# Side-chain changes in a minibinder against calpastatin

The target is calpastatin, with the sequence: MREEGNLDGLERFVQAQEGSYARALQEIKNGRKTSHWMWYIFPQLSGLGHSQTARYYAIRDRAEAAAYMAHPVLGSRLLEISSELLKLKSSDAREIMGWPDDLKLKSSMTLFGLVSREPVFRQVLEQYFGGEEDQYTVQAISRQADVFK

The starting minibinder is: SPMTKEEEKEFLFITLDLLIWKKFYLEDEIRRTRRELGDSEEAQGIIRSLRGKIAIVVALMRMVRRRLKELSQ

The two are predicted to dock like this:
């Protein structure tokens, strides 16, 4: 049986989202991110950021990303808000997210597309990024998969 | 008052992260230019300009990393 990651470590996302998820969801539905929630609504793999906030909300590895998707609240929320991105008429992530959050979105969708069977993450990459993936994340996750073959 | 060592380090980490995302943006612009304009002379001119900006960003990243190393003694 594969290790699913440390579910207790995911509390930082649950706590951060308690006061912000509904706002983030509404902003995406409106087609424009206007407040600050990126790190804990669309998490990215560790190693991309060095600031205290970036490190605190970084997904540590493949196992934690899988645990995030398996989490009944966090996984459902990520699926929901990512699906709302697909409903927008735009294909311009910069228009919706602004810089640099458009590139953080690319990184987040790459990560969860690599660890989940849900099609929505790859569909976001296709609609907004021409199907391109974040190469740092691809390479980092590939190294972890080689270790566990 | 002047920044503490720890405050300066955090400022430099934030700065480094912004430079890293700027580099990613410029790299994405190169890929988009090739996708949209192929190997045209217009594309080559745009890519040369973008590579010049990347070189500046990389130089700034080196300066920030050097200062971070000094502060970590």
């Amino acid at each position: 049986m594969r290790e699913e990651g440390n579910l207790d470590g995911l509390e930082r996302f649950v706590q951060a989202q308690e006061g912000s998820y509904a706002r983030a969801l509404q902003e995406i539905k409106n087609g424009r991110k206007t407040s600050h929630w990126m790190w804990y609504i669309f998490p990215q793999l560790s190693g991309l950021g060095h600031s205290q906030t970036a490190r605190y909300y970084a997904i540590r590895d493949r196992a934690e990303a899988a645990a995030y998707m398996a989490h009944p609240v966090l996984g459902s929320r990520l699926l929901e808000i990512s699906s709302e991105l697909l409903k927008l008429k735009s294909s311009d992530a910069r228009e919706i997210m602004g810089w640099p959050d458009d590139l953080k979105l690319k990184s987040s969708m790459t990560l969860f597309g690599l660890v989940s069977r849900e099609p929505v993450f790859r569909q976001v990459l296709e609609q907004y990024f021409g199907g391109e993936e974040d190469q740092y994340t691809v390479q980092a996750i590939s190294r972890q998969a080689d270790v566990f073959k | 008052s002047p920044m503490t060592k720890e405050e300066e380090k955090e400022f430099l980490f934030i700065t480094l992260d912004l430079l890293i995302w700027k580099k990613f943006y410029l790299e994405d612009e190169i890929r988009r230019t090739r996708r949209e304009l192929g190997d045209s002379e217009e594309a080559q001119g745009i890519i040369r300009s973008l590579r010049g900006k990347i070189a500046i960003v990389v130089a700034l990243m080196r300066m920030v990393r050097r200062r971070l190393k000094e502060l970590s003694q």

All structures and binding effects described here are predicted by computation, and none is measured in a laboratory.

## 1. p.Phe13Ala

Adding p.Phe13Ala to the binder should make binding tighter. Position 13, in the binder's first helix, touches target His50 with either side chain, which suggests that the large ring is unnecessary there. Elsewhere, binder Lys22 loosens its contact with target Trp99. This variant becomes the template, the best design so far and the one that receives further mutations.

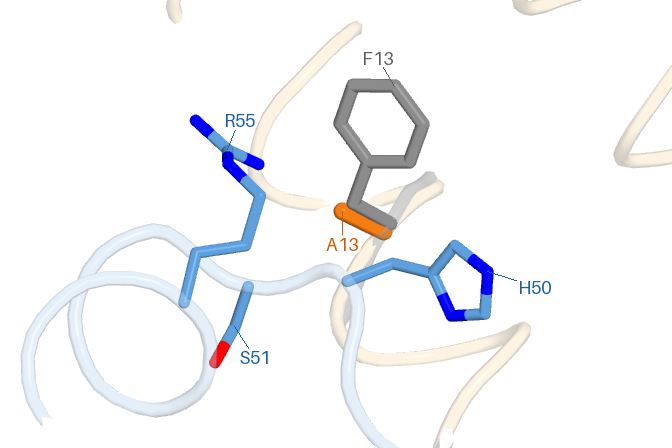
p.Phe13Ala, with the old side chain in gray, the new one in orange, and target His50, Ser51 and Arg55 in blue. Each close-up shows one of several predicted models, with close polar atoms joined by dashes; the text counts only contacts that most of the models share.

## 2. p.Trp21Val

According to the prediction, the p.Trp21Val variant binds far worse than the template. Binder Trp21, in the first helix, rests against target Leu48, Pro100, Leu103 and Lys104. With valine, the binder cannot be placed reliably on the target. A small branched side chain probably cannot cover the largely nonpolar patch that the indole ring spans. The template keeps Trp21.

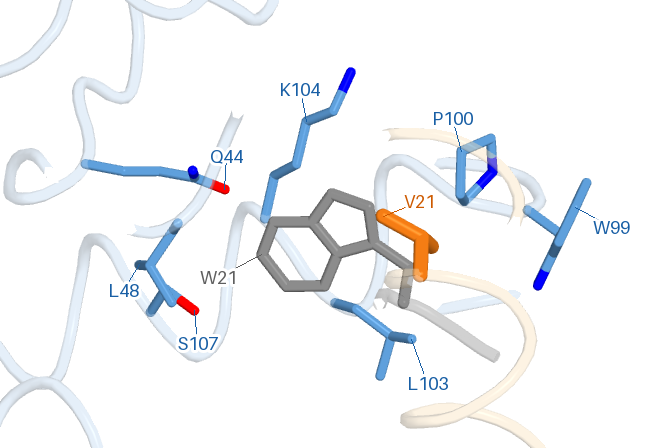
p.Trp21Val among target residues including Leu48, Pro100, Leu103 and Lys104.

## 3. p.Lys22Ile

If p.Lys22Ile is introduced into the binder, binding is expected to weaken. Lys22 only grazes target Trp99, whereas isoleucine sits against it, but neighboring binder Trp21 loses contact with target Leu48. The local gain may come at the cost of the tryptophan's fit. The mutation is dropped.

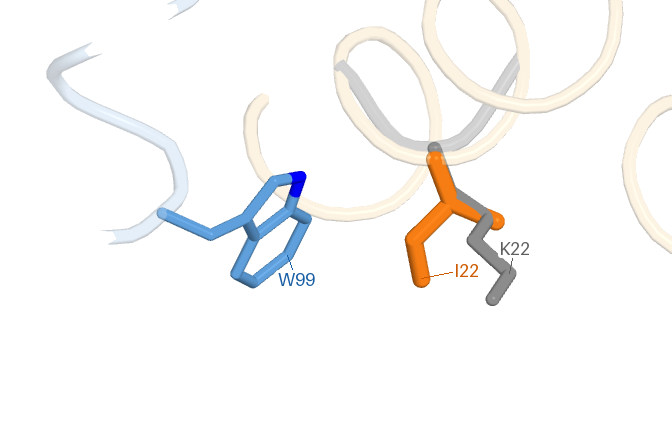
p.Lys22Ile beside target Trp99.

## 4. p.Phe24Ile + p.Leu60Lys

The pair p.Phe24Ile + p.Leu60Lys is predicted to be favorable for binding. In the first helix, Phe24 lies against target Leu48, which isoleucine only brushes. Position 60, in the second helix, has no lasting target contact before or after. The contacts do not explain the gain, and neither mutation can be credited alone. Both enter the template.

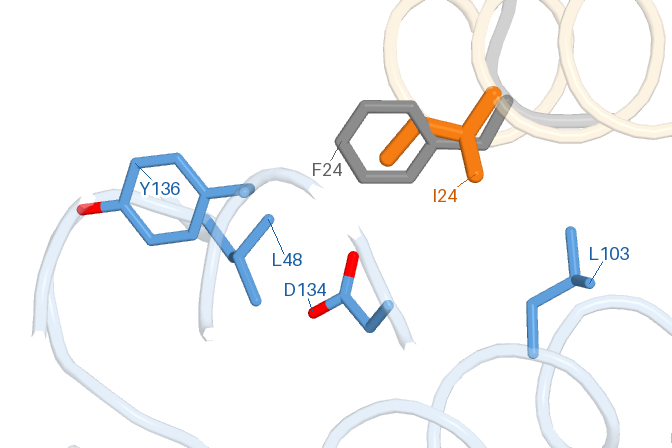
p.Phe24Ile with target Leu48, Leu103, Asp134 and Tyr136.

## 5. p.Glu41Gly

Adding p.Glu41Gly should make little difference to binding. Neither side chain at this second-helix position engages the target steadily. Glycine generally destabilizes helices, but no clear cost appears here. The template is unchanged.

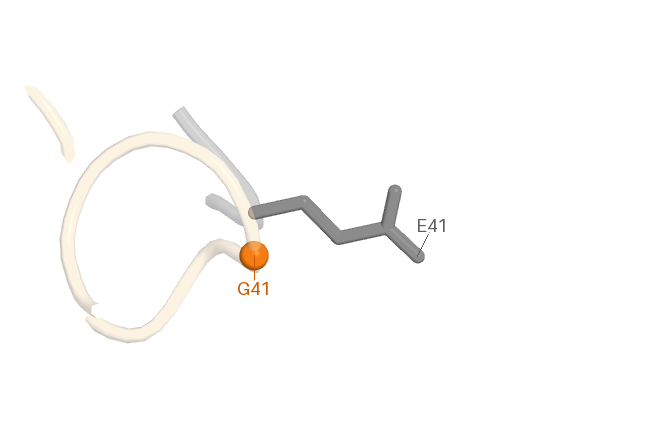
p.Glu41Gly, with no target residue near enough to draw.

## 6. p.Ile20Glu

The prediction has the p.Ile20Glu variant binding worse than the template. Ile20, in the first helix, lightly touches target Leu48 and His50, while glutamate settles against His50. Binder Asp17 gains a hydrogen bond to target Ser51, and binder Arg32 a salt bridge to target Glu132. The cost of placing a charge near nonpolar Leu48 may outweigh these additions. Ile20 stays.

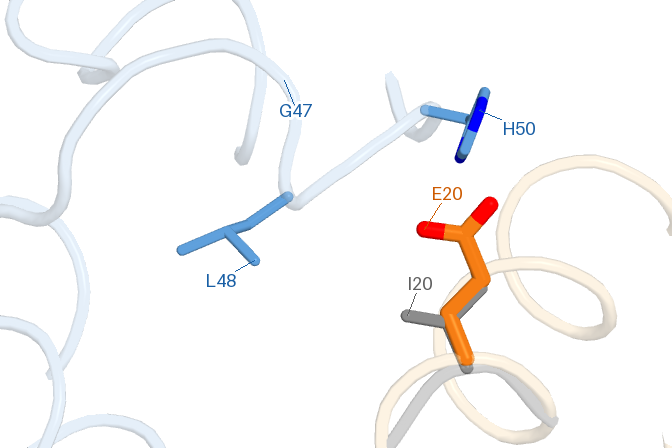
p.Ile20Glu near target Gly47, Leu48 and His50.

## 7. p.Trp21Ala

If p.Trp21Ala is introduced, predicted binding weakens greatly. Alanine contacts target Trp99 and Pro100 but lacks the tryptophan's reach to Leu48, Leu103 and Lys104. Binder Ile24 and Tyr25 now lean on target Leu103 and Arg94, respectively, while binder Asp28 loses both its salt bridge to target Lys106 and its proximity to target Glu132. The rearrangement apparently cannot replace the indole's broad surface, and the template stands.

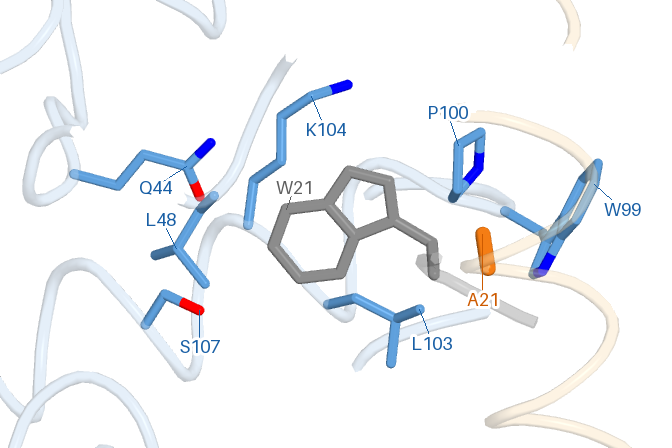
p.Trp21Ala with target residues including Leu48, Trp99, Pro100, Leu103 and Lys104.

## 8. p.Leu16Tyr + p.Asp28Phe

The combination p.Leu16Tyr + p.Asp28Phe is computed to be unfavorable for binding. Both sites are in the first helix, and tyrosine keeps Leu16's contact with target His50. Asp28 forms a salt bridge with target Lys106 while lying near the like charge of target Glu132; phenylalanine simply rests against Glu132. The lost bridge or added bulk at either site could be responsible. Neither mutation is kept.

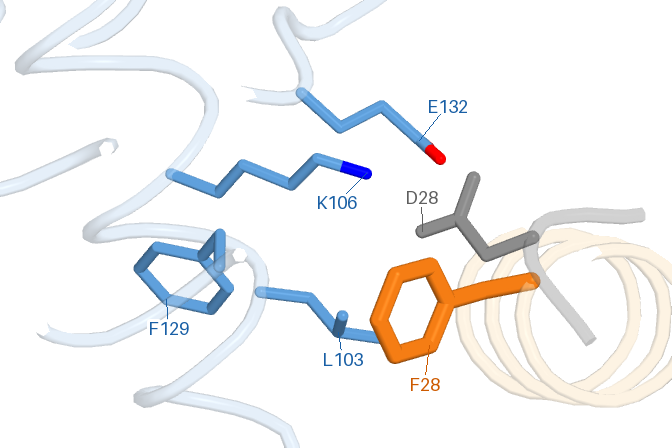
p.Asp28Phe with target Leu103, Lys106, Phe129 and Glu132.

## 9. p.Leu16Ile + p.Leu18Tyr

Adding p.Leu16Ile + p.Leu18Tyr to the first helix should make binding weaker. Position 16 still meets target His50. Leu18 contacts target Trp99 and Pro100, but tyrosine retains only Trp99. Binder Asp17 gains a hydrogen bond to target Ser51. The decline may reflect the missing Pro100 contact or a poorer fit of β-branched isoleucine. The template keeps both leucines.

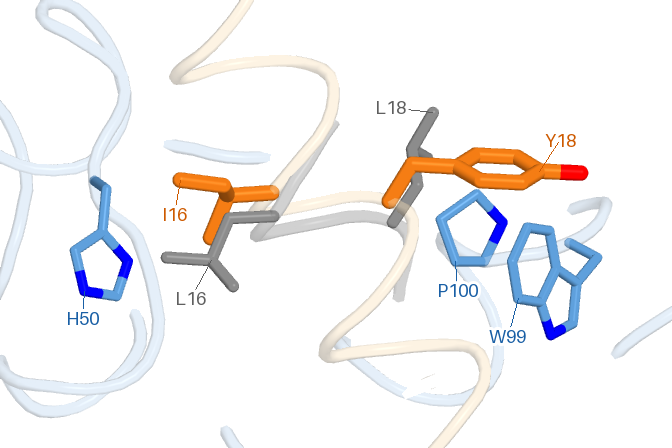
p.Leu16Ile + p.Leu18Tyr with target His50, Trp99 and Pro100.

## 10. p.Glu10Phe + p.Glu36Asn

According to the prediction, the p.Glu10Phe + p.Glu36Asn variant binds about as well as the template. Early in the first helix, Glu10 touches target Ser51 and Gln52 and hydrogen-bonds to the Gln52 backbone. Phenylalanine makes no persistent contact, nor does either residue at position 36, at the helix's far end.

Binder Ala13 trades target His50 for Ser51, and binder Asp17 moves a hydrogen bond the same way while closing against Ser51. These shifts may compensate for the loss of Glu10. The template stays as it is.

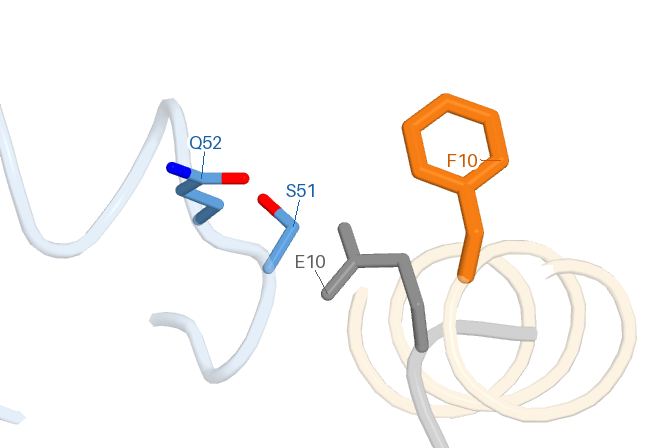
p.Glu10Phe beside target Ser51 and Gln52.

## 11. p.Leu16Val + p.Ile20Lys

If p.Leu16Val + p.Ile20Lys is introduced, binding is expected to weaken sharply. Valine preserves the contact with target His50. In place of Ile20's light contacts, lysine lies along target Leu48 and hydrogen-bonds to the target Gly47 backbone, while binder Asp17 gains a hydrogen bond to target Ser51.

These contacts do not account for the loss. As with p.Ile20Glu, partly burying a charge may be costly, although valine could also contribute. Both mutations are discarded.

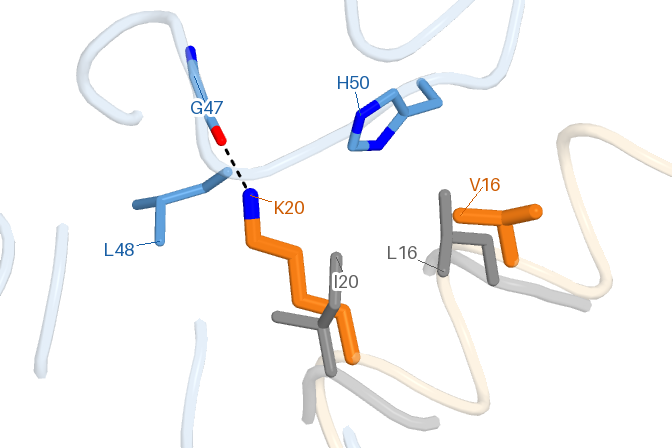
p.Leu16Val + p.Ile20Lys near target Gly47, Leu48 and His50.

## 12. p.Arg62Ala

The mutation p.Arg62Ala is predicted to be roughly neutral for binding. This second-helix position has no sustained target contact as arginine or alanine, which probably explains its tolerance. The template retains Arg62.

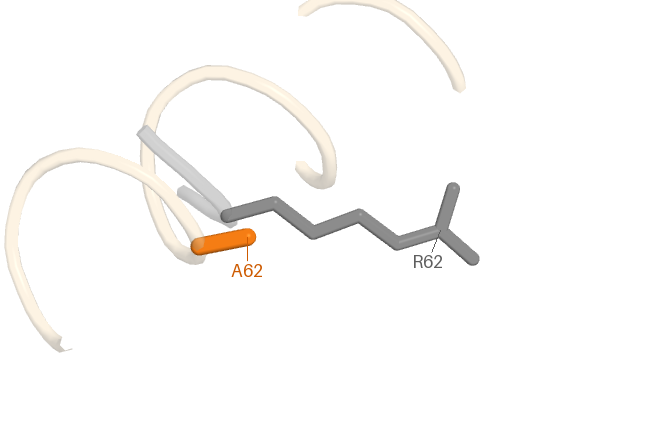
p.Arg62Ala, with no target residue within drawing distance.

## 13. p.Lys22Ala + p.Asp28Ser

Adding p.Lys22Ala + p.Asp28Ser should leave binding about the same. In the current template, Lys22 rests against target Trp99, which alanine scarcely reaches. Serine only skims target Lys106 and Glu132, giving up Asp28's attraction to the first and repulsion from the second. Those effects may roughly cancel, and the salt bridge appears dispensable in this pairing. Neither mutation is carried forward.

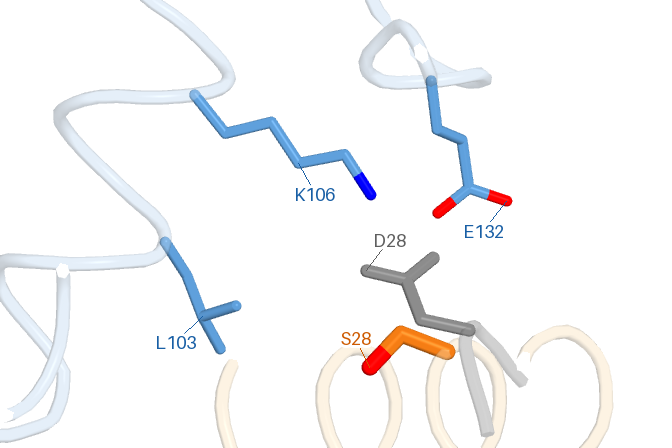
p.Asp28Ser with target Leu103, Lys106 and Glu132.

## 14. p.Ala13Ser + p.Trp21Ile

The p.Ala13Ser + p.Trp21Ile variant is predicted to bind far worse than the template. Beforehand, Ala13 touches target His50, and Trp21 spans target Leu48, Pro100, Leu103 and Lys104. Afterward, no dependable bound arrangement emerges. The earlier single mutations at position 21 make loss of tryptophan the likely cause, though serine's effect is not isolated. The template is retained.

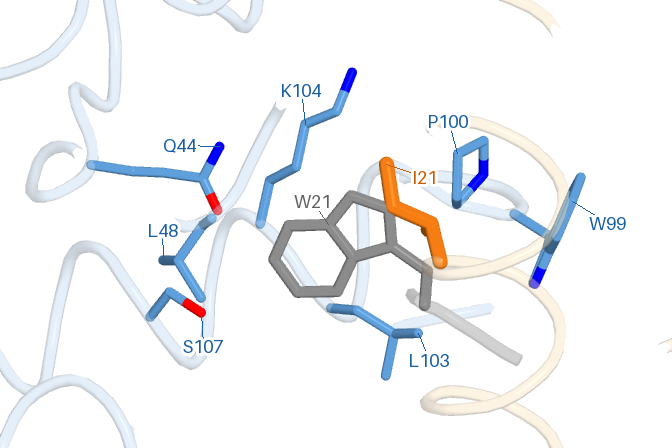
p.Trp21Ile among target residues including Leu48, Pro100, Leu103 and Lys104.

## 15. p.Tyr25Glu + p.Leu68Ile

If p.Tyr25Glu + p.Leu68Ile is introduced, predicted binding improves greatly. Tyr25, in the first helix, makes only glancing contact with target Arg94, Trp99 and Leu103. Glutamate forms a salt bridge with Arg94, hydrogen-bonds to Trp99 and lies against Leu103. Its carboxylate suits a site offering a positive charge and hydrogen-bond donors.

Binder Asp17 also gains a hydrogen bond to target Ser51, binder Arg31 meets target Gln135, and binder Arg32 approaches the like charge of target Lys106. Position 68, in the second helix, has no stable target contact either way. Glu25 is therefore the more plausible source of the gain, but it is not tested alone. Both mutations join the template.

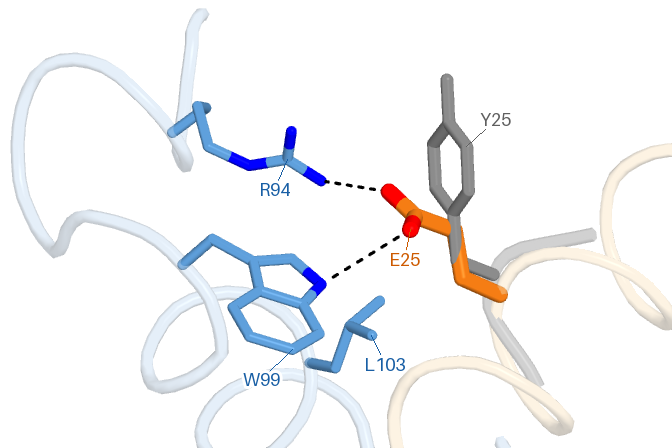
p.Tyr25Glu with target Arg94, Trp99 and Leu103.

## 16. p.Trp21Phe + p.Arg32Leu

The pair p.Trp21Phe + p.Arg32Leu is computed to be strongly unfavorable for binding. In the template, Trp21 covers its usual patch, and Arg32, farther along the helix, forms a salt bridge with target Glu132 near target Lys106. The variant's placement is too uncertain to assign contacts. Phenylalanine may be too small despite being aromatic, but removing Arg32 could also matter. Neither mutation is adopted.

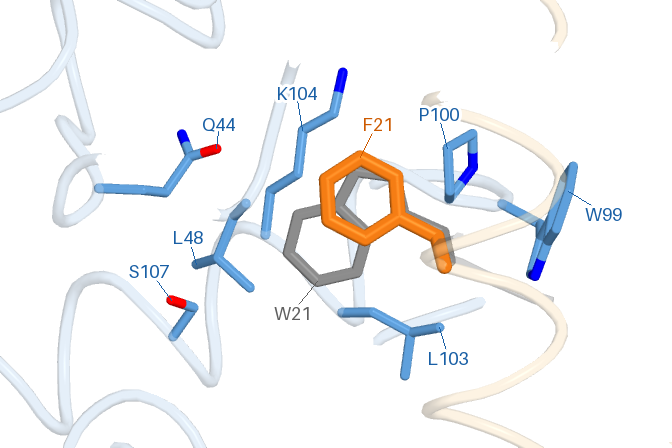
p.Trp21Phe laid onto the template's pose, with target residues including Leu48, Pro100, Leu103 and Lys104.

## What the target wants from a binder

The best design overall is variant 15, which carries p.Phe13Ala + p.Phe24Ile + p.Tyr25Glu + p.Leu60Lys + p.Leu68Ile. It is predicted to bind far better than the starting design, and its interface is modelled with confidence.

Its sequence is: SPMTKEEEKEFLAITLDLLIWKKIELEDEIRRTRRELGDSEEAQGIIRSLRGKIAIVVAKMRMVRRRIKELSQ

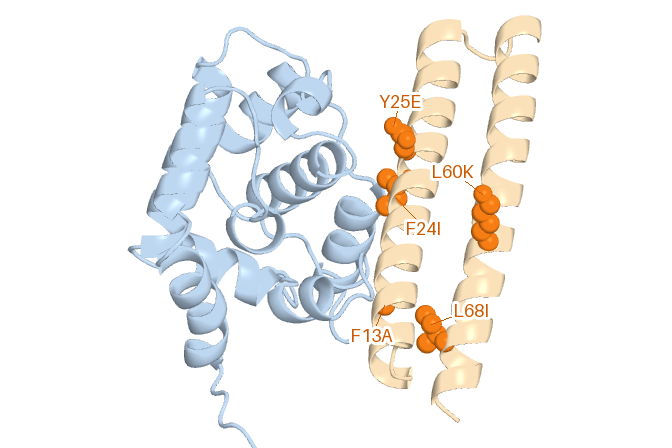
The whole final complex, with the target in pale blue, the binder in pale orange and side chains that differ from the start as orange spheres.

The binder's first helix carries the interface. Above all, the predictions favor tryptophan at position 21, spanning target Leu48, Pro100, Leu103 and Lys104; every variant replacing it fares far worse. Nearby, they favor leucine at 18 against target Trp99 and Pro100, and glutamate at 25 facing target Arg94 and Trp99, although both preferences rest on paired mutations.

Around target His50 and Ser51, the favored arrangement has small Ala13, nonpolar Leu16 and Ile20, and hydrogen-bonding Asp17, which is never varied. Toward the helix's far end, binder Asp28 pairs with target Lys106, and binder Arg32 and Arg35 with target Glu132. Binder Glu10, Lys22 and Asp28 appear replaceable in some combinations, and the second helix tolerates the changes tried.

The predictions argue against shrinking position 21, placing a charge at 20 or putting isoleucine at 22, and more tentatively against replacing Leu16 or putting aromatic rings at 18 and 28. Extra contacts alone are a poor guide, since several variants gain hydrogen bonds while their predicted binding weakens.